Side-chain swaps in a minibinder against a bacterial protein-tyrosine-phosphatase

The target, a protein-tyrosine-phosphatase from Pseudomonadota: MKTPFRILCVCMSNVCRSPTAEAILHQLIEQNGLADRIEVCSAGTHGYRVGEACDSNSQRVARVKGYDLSQIRARRIGWQDLDYFDLILAMDRTNLYNLRRMATEEQLMRIRLVMDYARRFTEDEVPDPYLTLGGRFELVLDMIEDAVSGLVDELTRQLEPATSKTFESQKWIPQR

The starting binder, 78 residues long: NDLTEEEKKEIKELMEEVLDKAEEKAKNEGLSFDDANQMIDDFAEELRKKFPNITHRDLGKVMHVAIVRLNKILDEHQ

Here is the predicted structure of the unmutated complex.
């Protein structure tokens, strides 16, 4: 029996950005009939909010767009996650830097910035809403939605036979 | 509630104390990533105790700065 492709979304404290990415990705995976083949989780690089529910503004903005963050609880990434997940998505370069301290060179090959998959936004980082003026929770959600939609598109393309496909792949997906 | 200028100053002083301890440990014994993470967790706990009305946003800002600066110490001492 083949194991699912496992994706971990990572931000600093796992209460805003990475749970949003998890929820959106989960919904798109189900909508594309990929639920048997793809598993999604989220975590933080740091543990000072472990056990907390997602930020109330993140939940509100997500709910307006039909995404449910209410059951996600903050957790800290563990050493075993670096082997368990096939793709790890950092929200910003600070997250990436923190992950690099835990990872071997081989494990680092599976860690990408989530915005690498974005189609509309040209920014390579999802801003931390706690660091932006006014929070900008809608913008953060829109950027993550764009990136995750692009990722799901690339995952779907990889499932098609090469002989039936003429589209140029622009995004890298790690092999298991 | 927004942090007052005096509270910001006190928080900055507490952060410097944590970073000084990390620097000293890195020089004398070595500082592991797990040690650094524990120091971050302890700092957050202390902030919540001393500033019980600190907002999630202000705590996030302070912790971001602390984490970035602590990472520089780890880099400098490998």
């Amino acid at each position: 029996m083949k194991t699912p492709f496992r994706i971990l979304c990572v931000c600093m404290s796992n209460v805003c950005r990475s749970p949003t990415a998890e929820a959106i990705l989960h919904q798109l995976i189900e909508q594309n009939g990929l639920a048997d083949r793809i598993e999604v989780c989220s975590a933080g690089t740091h543990g000072y909010r472990v056990g907390e529910a997602c930020d109330s503004n993140s939940q509100r903005v997500a709910r307006v767009k039909g995404y449910d963050l209410s059951q996600i609880r903050a957790r800290r990434i563990g050493w075993q996650d670096l082997d368990y997940f096939d793709l790890i998505l950092a929200m910003d370069r600070t997250n990436l830097y923190n992950l690099r301290r835990m990872a071997t060179e081989e494990q680092l090959m599976r860690i990408r910035l989530v915005m690498d998959y974005a189609r509309r936004f040209t920014e390579d980082e999802v801003p931390d809403p706690y660091l932006t003026l006014g929070g900008r929770f809608e913008l953060v959600l829109d950027m993550i939605e764009d990136a995750v939609s692009g990722l799901v598109d690339e995952l779907t393309r990889q499932l098609e036979p090469a002989t039936s496909k003429t589209f140029e792949s622009q995004k890298w997906i790690p092999q298991r | 509630n927004d942090l007052t200028e005096e509270e910001k100053k006190e928080i900055k002083e507490l952060m410097e104390e944590v970073l000084d301890k990390a620097e000293e440990k890195a020089k004398n014994e070595g500082l592991s990533f797990d040690d650094a993470n524990q120091m971050i967790d302890d700092f957050a706990e202390e902030l919540r105790k001393k500033f019980p009305n600190i907002t999630h946003r202000d705590l996030g800002k302070v912790m971001h700065v602390a984490i970035v600066r602590l990472n520089k110490i780890l880099d400098e001492h490998q």

The binder's second and third helices covered a site that included target loop residues H46, Y48, R49 and E52, a helix bearing N98, R101 and M102, and the stretch from Y130 to T132. All structures and binding outcomes here were computed, and none was measured. Each variant was built on the running best, initially the starting binder, and compared with it. Swaps always name binder positions.

For I40V/D75E, predicted binding went down. Binder V40 still rested against target H46, but E75 gave up the aspartate's salt bridge to target R101 and only grazed Y97. Binder N71 also lost its backbone hydrogen bond with R101. A looser hold on that arginine may explain the decline, though neither swap was tested alone.

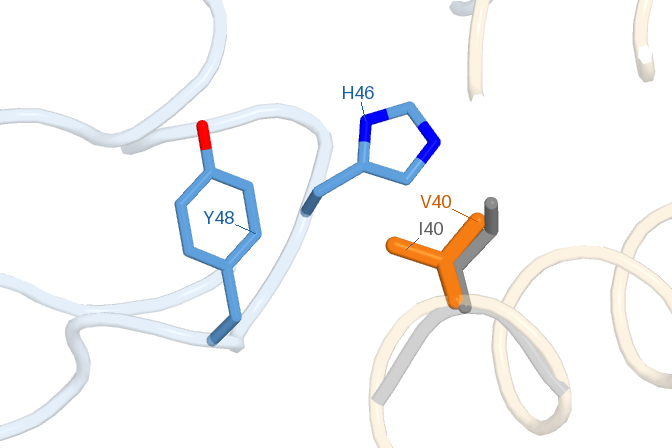
I40V near target H46 and Y48, with the old side chain gray, the new one orange and target residues blue. The close-ups each come from a single predicted structure, whose polar contacts are dashed; the text counts only contacts that most of the models share.

The computed outcome of R48P/R57A was a loss of binding. Binder R48 had formed a salt bridge with target E52 and a hydrogen bond to the backbone of target Y48. Proline, which also tends to disrupt helices, kept neither. Binder A57 still touched target Y130 but lost the arginine's bond to the T132 backbone. Either swap could have been costly.

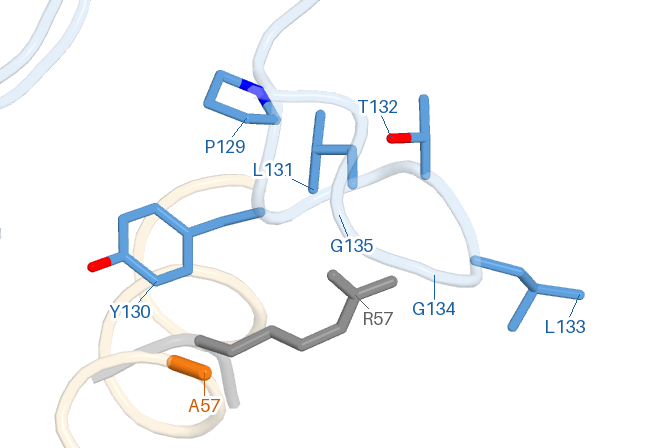
R57A beside target residues P129 through G135.

The binder bearing I67V was predicted to stick about as well as the running best. Valine lay against target M12 and H46 as isoleucine had, so the extra carbon seemed dispensable. The swap was not kept.

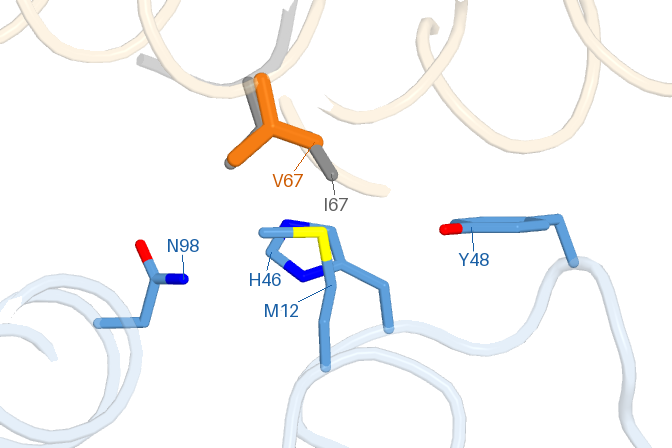
I67V among target M12, H46, Y48 and N98.

Once R48Y was made, the modelled interaction was undermined. The new tyrosine hydrogen-bonded to target E52, but the salt bridge and the bond to the target Y48 backbone disappeared. Arginine's reach and charge apparently outweighed the drawback of sitting near the positive target R49.

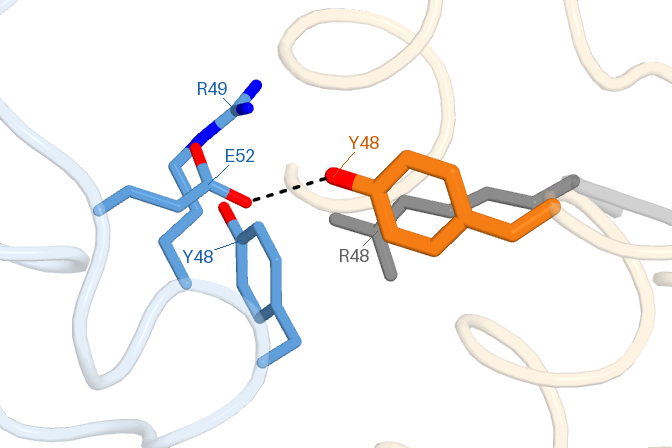
R48Y beside target Y48, R49 and E52.

Taken on its own, N71E appeared to disfavor predicted binding strongly. Glutamate kept a hydrogen bond to target N98 and touched Y97, while binder H64 gained contact with target M12. However, the backbone bond with target R101 was lost, and no salt bridge replaced it. The longer, charged side chain probably fitted poorly where a neutral amide had sat.

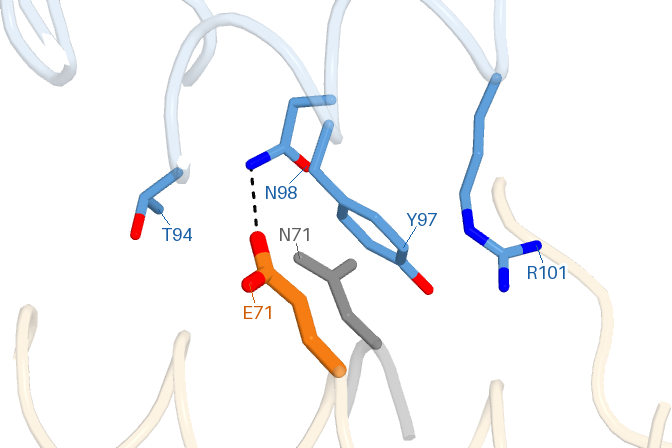
N71E among target T94, Y97, N98 and R101.

The variant carrying H64L fell far short of the running best in predicted binding. Leucine preserved the histidine's contact with target L131 and added one with M12. The contacts did not explain the drop, a reminder that more hydrophobic contact need not mean a better design.

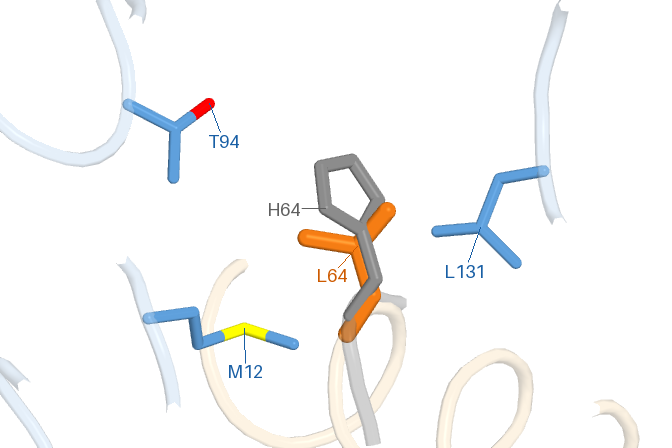
H64L near target M12, T94 and L131.

For K12A/F33L, predicted binding stayed put. Binder position 12, on the first helix, made no lasting contact with the target in either form. Binder L33 lay against target R101 and M102, as phenylalanine had, and also reached W79. An aromatic ring seemed unnecessary there, but the pair was not retained.

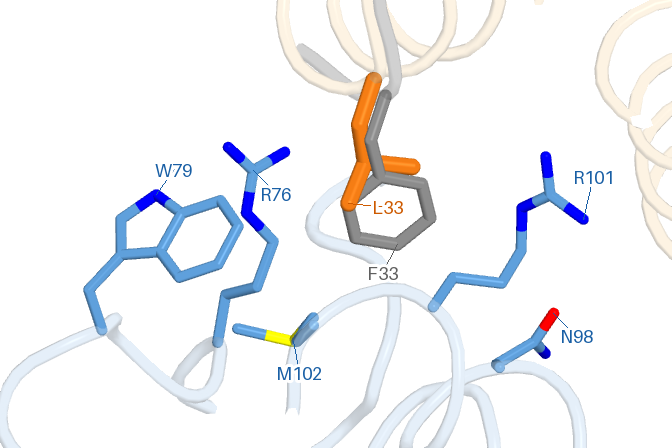
F33L among target R76, W79, N98, R101 and M102.

The computed outcome of L59F/H64V was no real change in binding. Binder L59 had only brushed target R49, whereas the larger phenylalanine leaned on both Y48 and R49. Binder V64 touched target M12 and D128 as well as L131. Elsewhere, binder I67 gained target Y48, and binder R57 lost Y130. Gains and losses may have cancelled, and the running best stood.

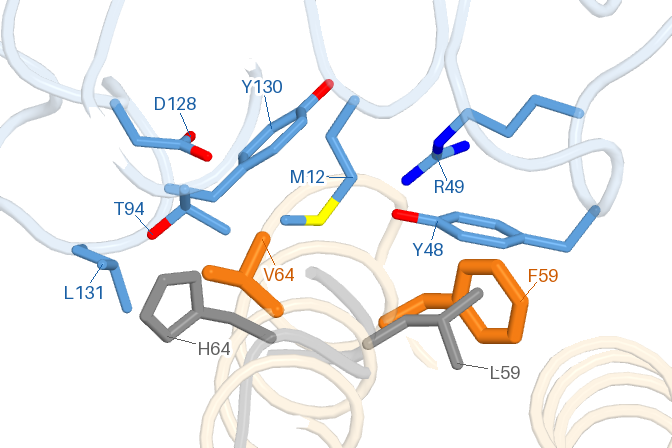
H64V and L59F with target M12, Y48, R49, T94, D128, Y130 and L131.

The binder bearing K61Q was predicted to stick better, and it became the running best. Lysine had simply rested against target L131. Glutamine kept that contact and added a hydrogen bond to the Y130 backbone. Its neutral amide probably suited a spot with both a greasy side chain and an available backbone group.

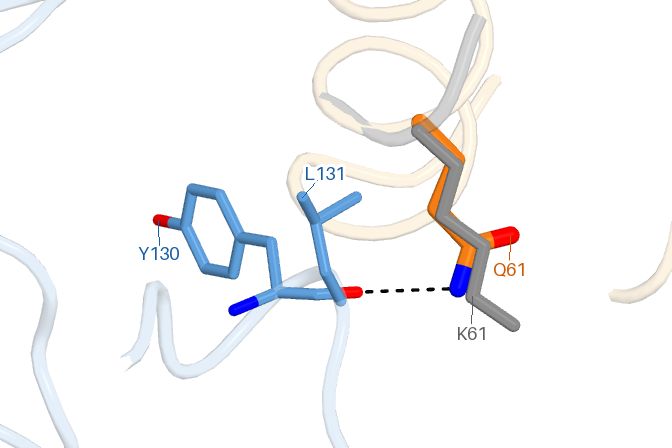
K61Q beside target Y130 and L131.

Once F33Y/I40R was made, the modelled interaction was severely undermined, and the binder could no longer be placed reliably. Binder F33 had lain against target R101 and M102, while I40 had only skimmed H46 and Y48 in the running best. Adding a hydroxyl and a long, charged side chain may have crowded this face, but the new contacts could not be read.

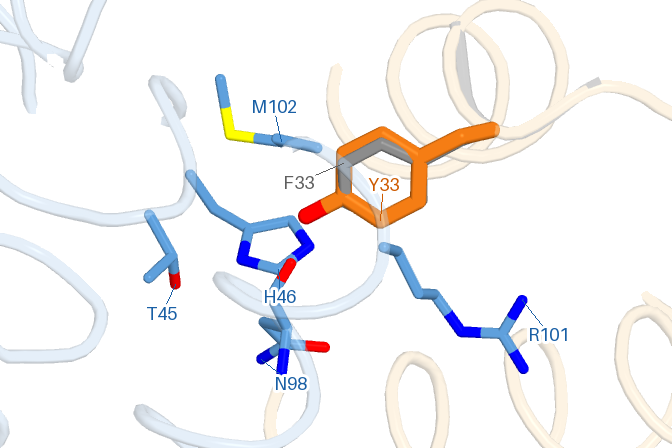
F33Y laid onto the earlier design's pose, near target T45, H46, N98, R101 and M102.

Taken together, I40L/H56S appeared to favor predicted binding, and both swaps were carried forward. Binder L40 only grazed target H46, and S56 kept the backbone hydrogen bond to target R49. Binder Q61 actually lost contact with target L131. The contacts offered no clear reason for the gain, and neither swap could be credited alone.

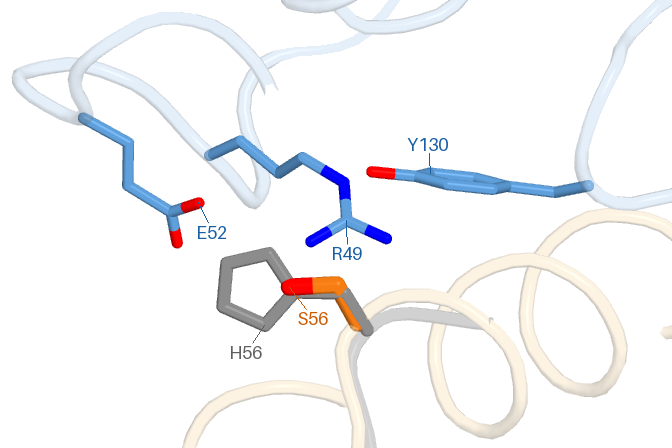
H56S near target R49, E52 and Y130.

The variant carrying N37D/H64D greatly underperformed the running best in predicted binding. Binder residue 37 traded contact with target R76 for a salt bridge to R101. Residue 64 left target L131 for a hydrogen bond to S13 and a salt bridge to R49. The whole binder shifted, breaking the bridge from its R48 to target E52 and the bond from its D41 to the target Y48 backbone. The new charge pairs seemed to come at the expense of the established fit.

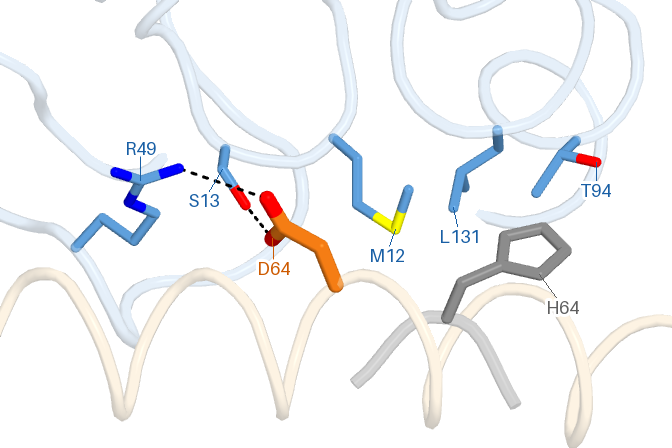
H64D among target M12, S13, R49, T94 and L131.

For N71M, predicted binding went down. In the running best, binder N71 touched target Y97 and hydrogen-bonded to N98 and R101. Methionine merely rested against R101, although binder I67 gained contact with target Y48. Together with the glutamate result, this suggested a need for a compact, neutral hydrogen-bonding group.

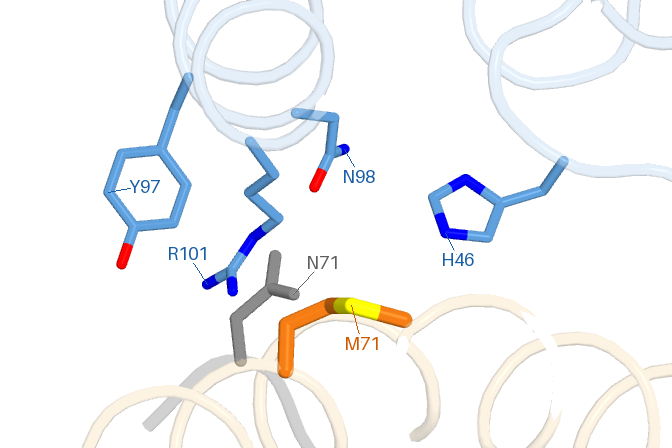
N71M among target H46, Y97, N98 and R101.

The computed outcome of N37S was essentially unchanged binding. Serine hydrogen-bonded to target R76, which asparagine had only touched. Binder D41 also gained contact with target G47, and Q61 regained L131. Either small polar residue seemed adequate, and asparagine stayed.

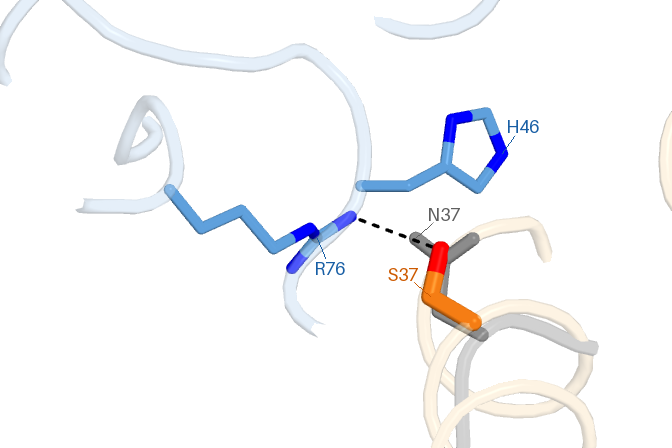
N37S beside target H46 and R76.

The binder bearing N37P/R57D was predicted to stick far worse, with no dependable placement on the target. Binder N37 had touched target R76, while R57 had lain against Y130 and bonded to the backbones of P129 and T132. Proline may have distorted the second helix, and aspartate cannot donate hydrogen bonds as arginine does. Their separate effects remained unknown.

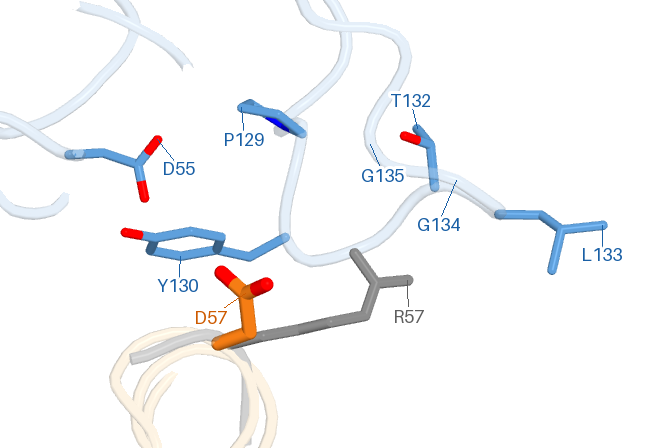
R57D laid onto the earlier design's pose, near target D55, P129, Y130 and T132 through G135.

Once S56L was made, the modelled interaction was weakened. The backbone hydrogen bond to target R49 survived, and leucine added contact with that residue, so no lost bond explained the result. A greasy side chain may have suited these charged surroundings less than serine or histidine did.

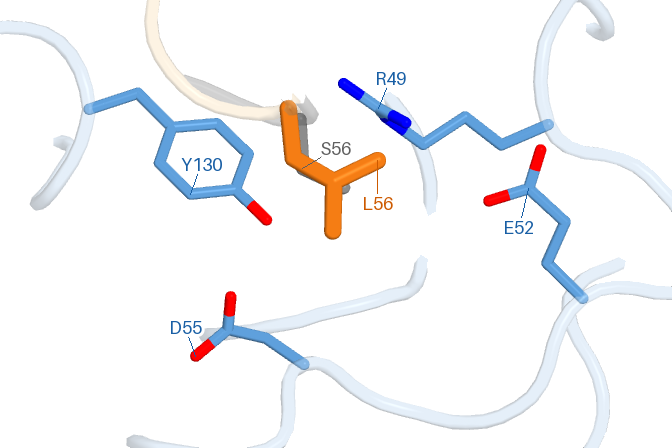
S56L near target R49, E52, D55 and Y130.

Taken on its own, H64S appeared to disfavor predicted binding. Serine still touched target L131, but binder R57 lost contact with Y130. Meanwhile, binder F33 and N37 gained target H46, and F33 also reached N98. This hinted at a less favorable seating, though no simple rule of size or polarity covered all the swaps at position 64.

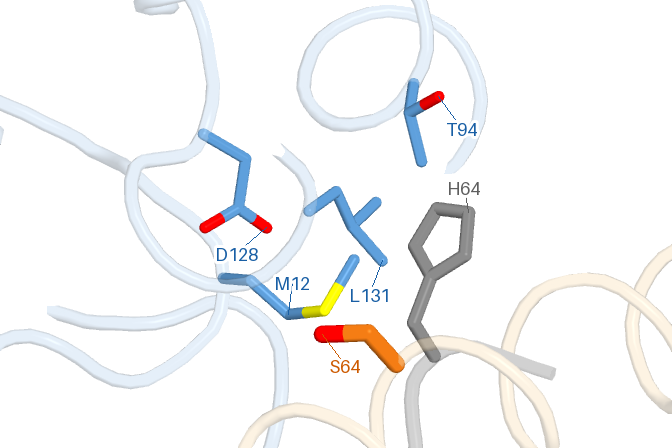
H64S near target M12, T94, D128 and L131.

The variant carrying F33L/D41V outperformed the running best in predicted binding and replaced it. Binder L33 again added target W79 to its contacts with R101 and M102. At binder position 41, a hydrogen bond to the target Y48 backbone gave way to valine's contact with G47. Nearby, binder D34 gained a hydrogen bond to target W79, and binder N37 gained one to the G47 backbone. Since F33L had been neutral alongside K12A, D41V may have mattered, but it was never isolated.

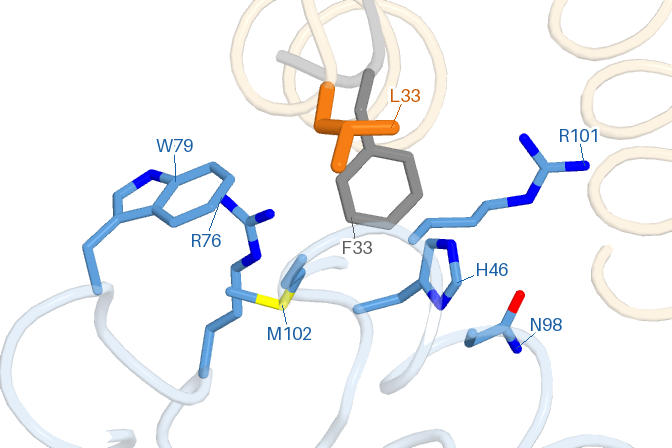
F33L among target H46, R76, W79, N98, R101 and M102.

The overall best design carried F33L/I40L/D41V/H56S/K61Q. It had a confidently modelled interface and was predicted to bind far better than the starting binder.

Its sequence: NDLTEEEKKEIKELMEEVLDKAEEKAKNEGLSLDDANQMLVDFAEELRKKFPNITSRDLGQVMHVAIVRLNKILDEHQ

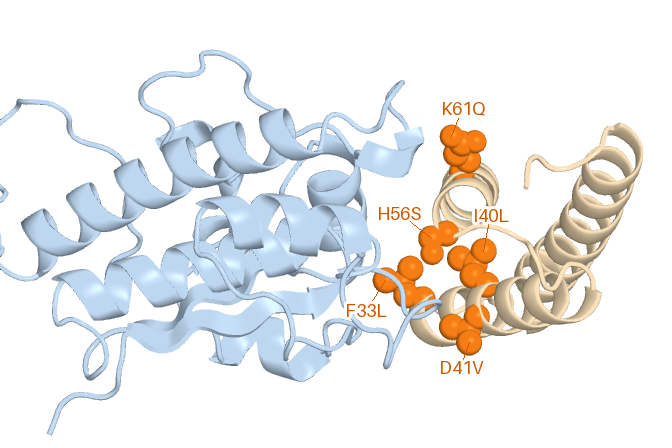
The final complex, with the target pale blue, the binder pale orange and side chains that differ from the start as orange spheres.

On the binder's second helix, the predictions favored a hydrophobic residue at 33 against target W79, R101 and M102, leucine at 40, and valine at 41 against target G47, all gained through paired swaps. They accepted asparagine or serine at 37 and favored arginine at 48 to pair with target E52. In the final model, binder D34 also bridged to target R76, and binder A44 and M63 lay against target Y48.

On the third helix, the predictions favored serine over leucine at 56, with arginine at 57 and glutamine at 61 bonding to the target backbone around Y130. Histidine remained the safest choice at 64, beside target L131, and isoleucine or valine served at 67 against target M12 and H46. Asparagine at 71 suited target N98, and aspartate at 75 paired with target R101. The predictions argued against replacing these polar anchors with hydrophobic bulk, and against variants that put proline in the second helix, arginine at 40, or acidic residues at 57, 64 or 71.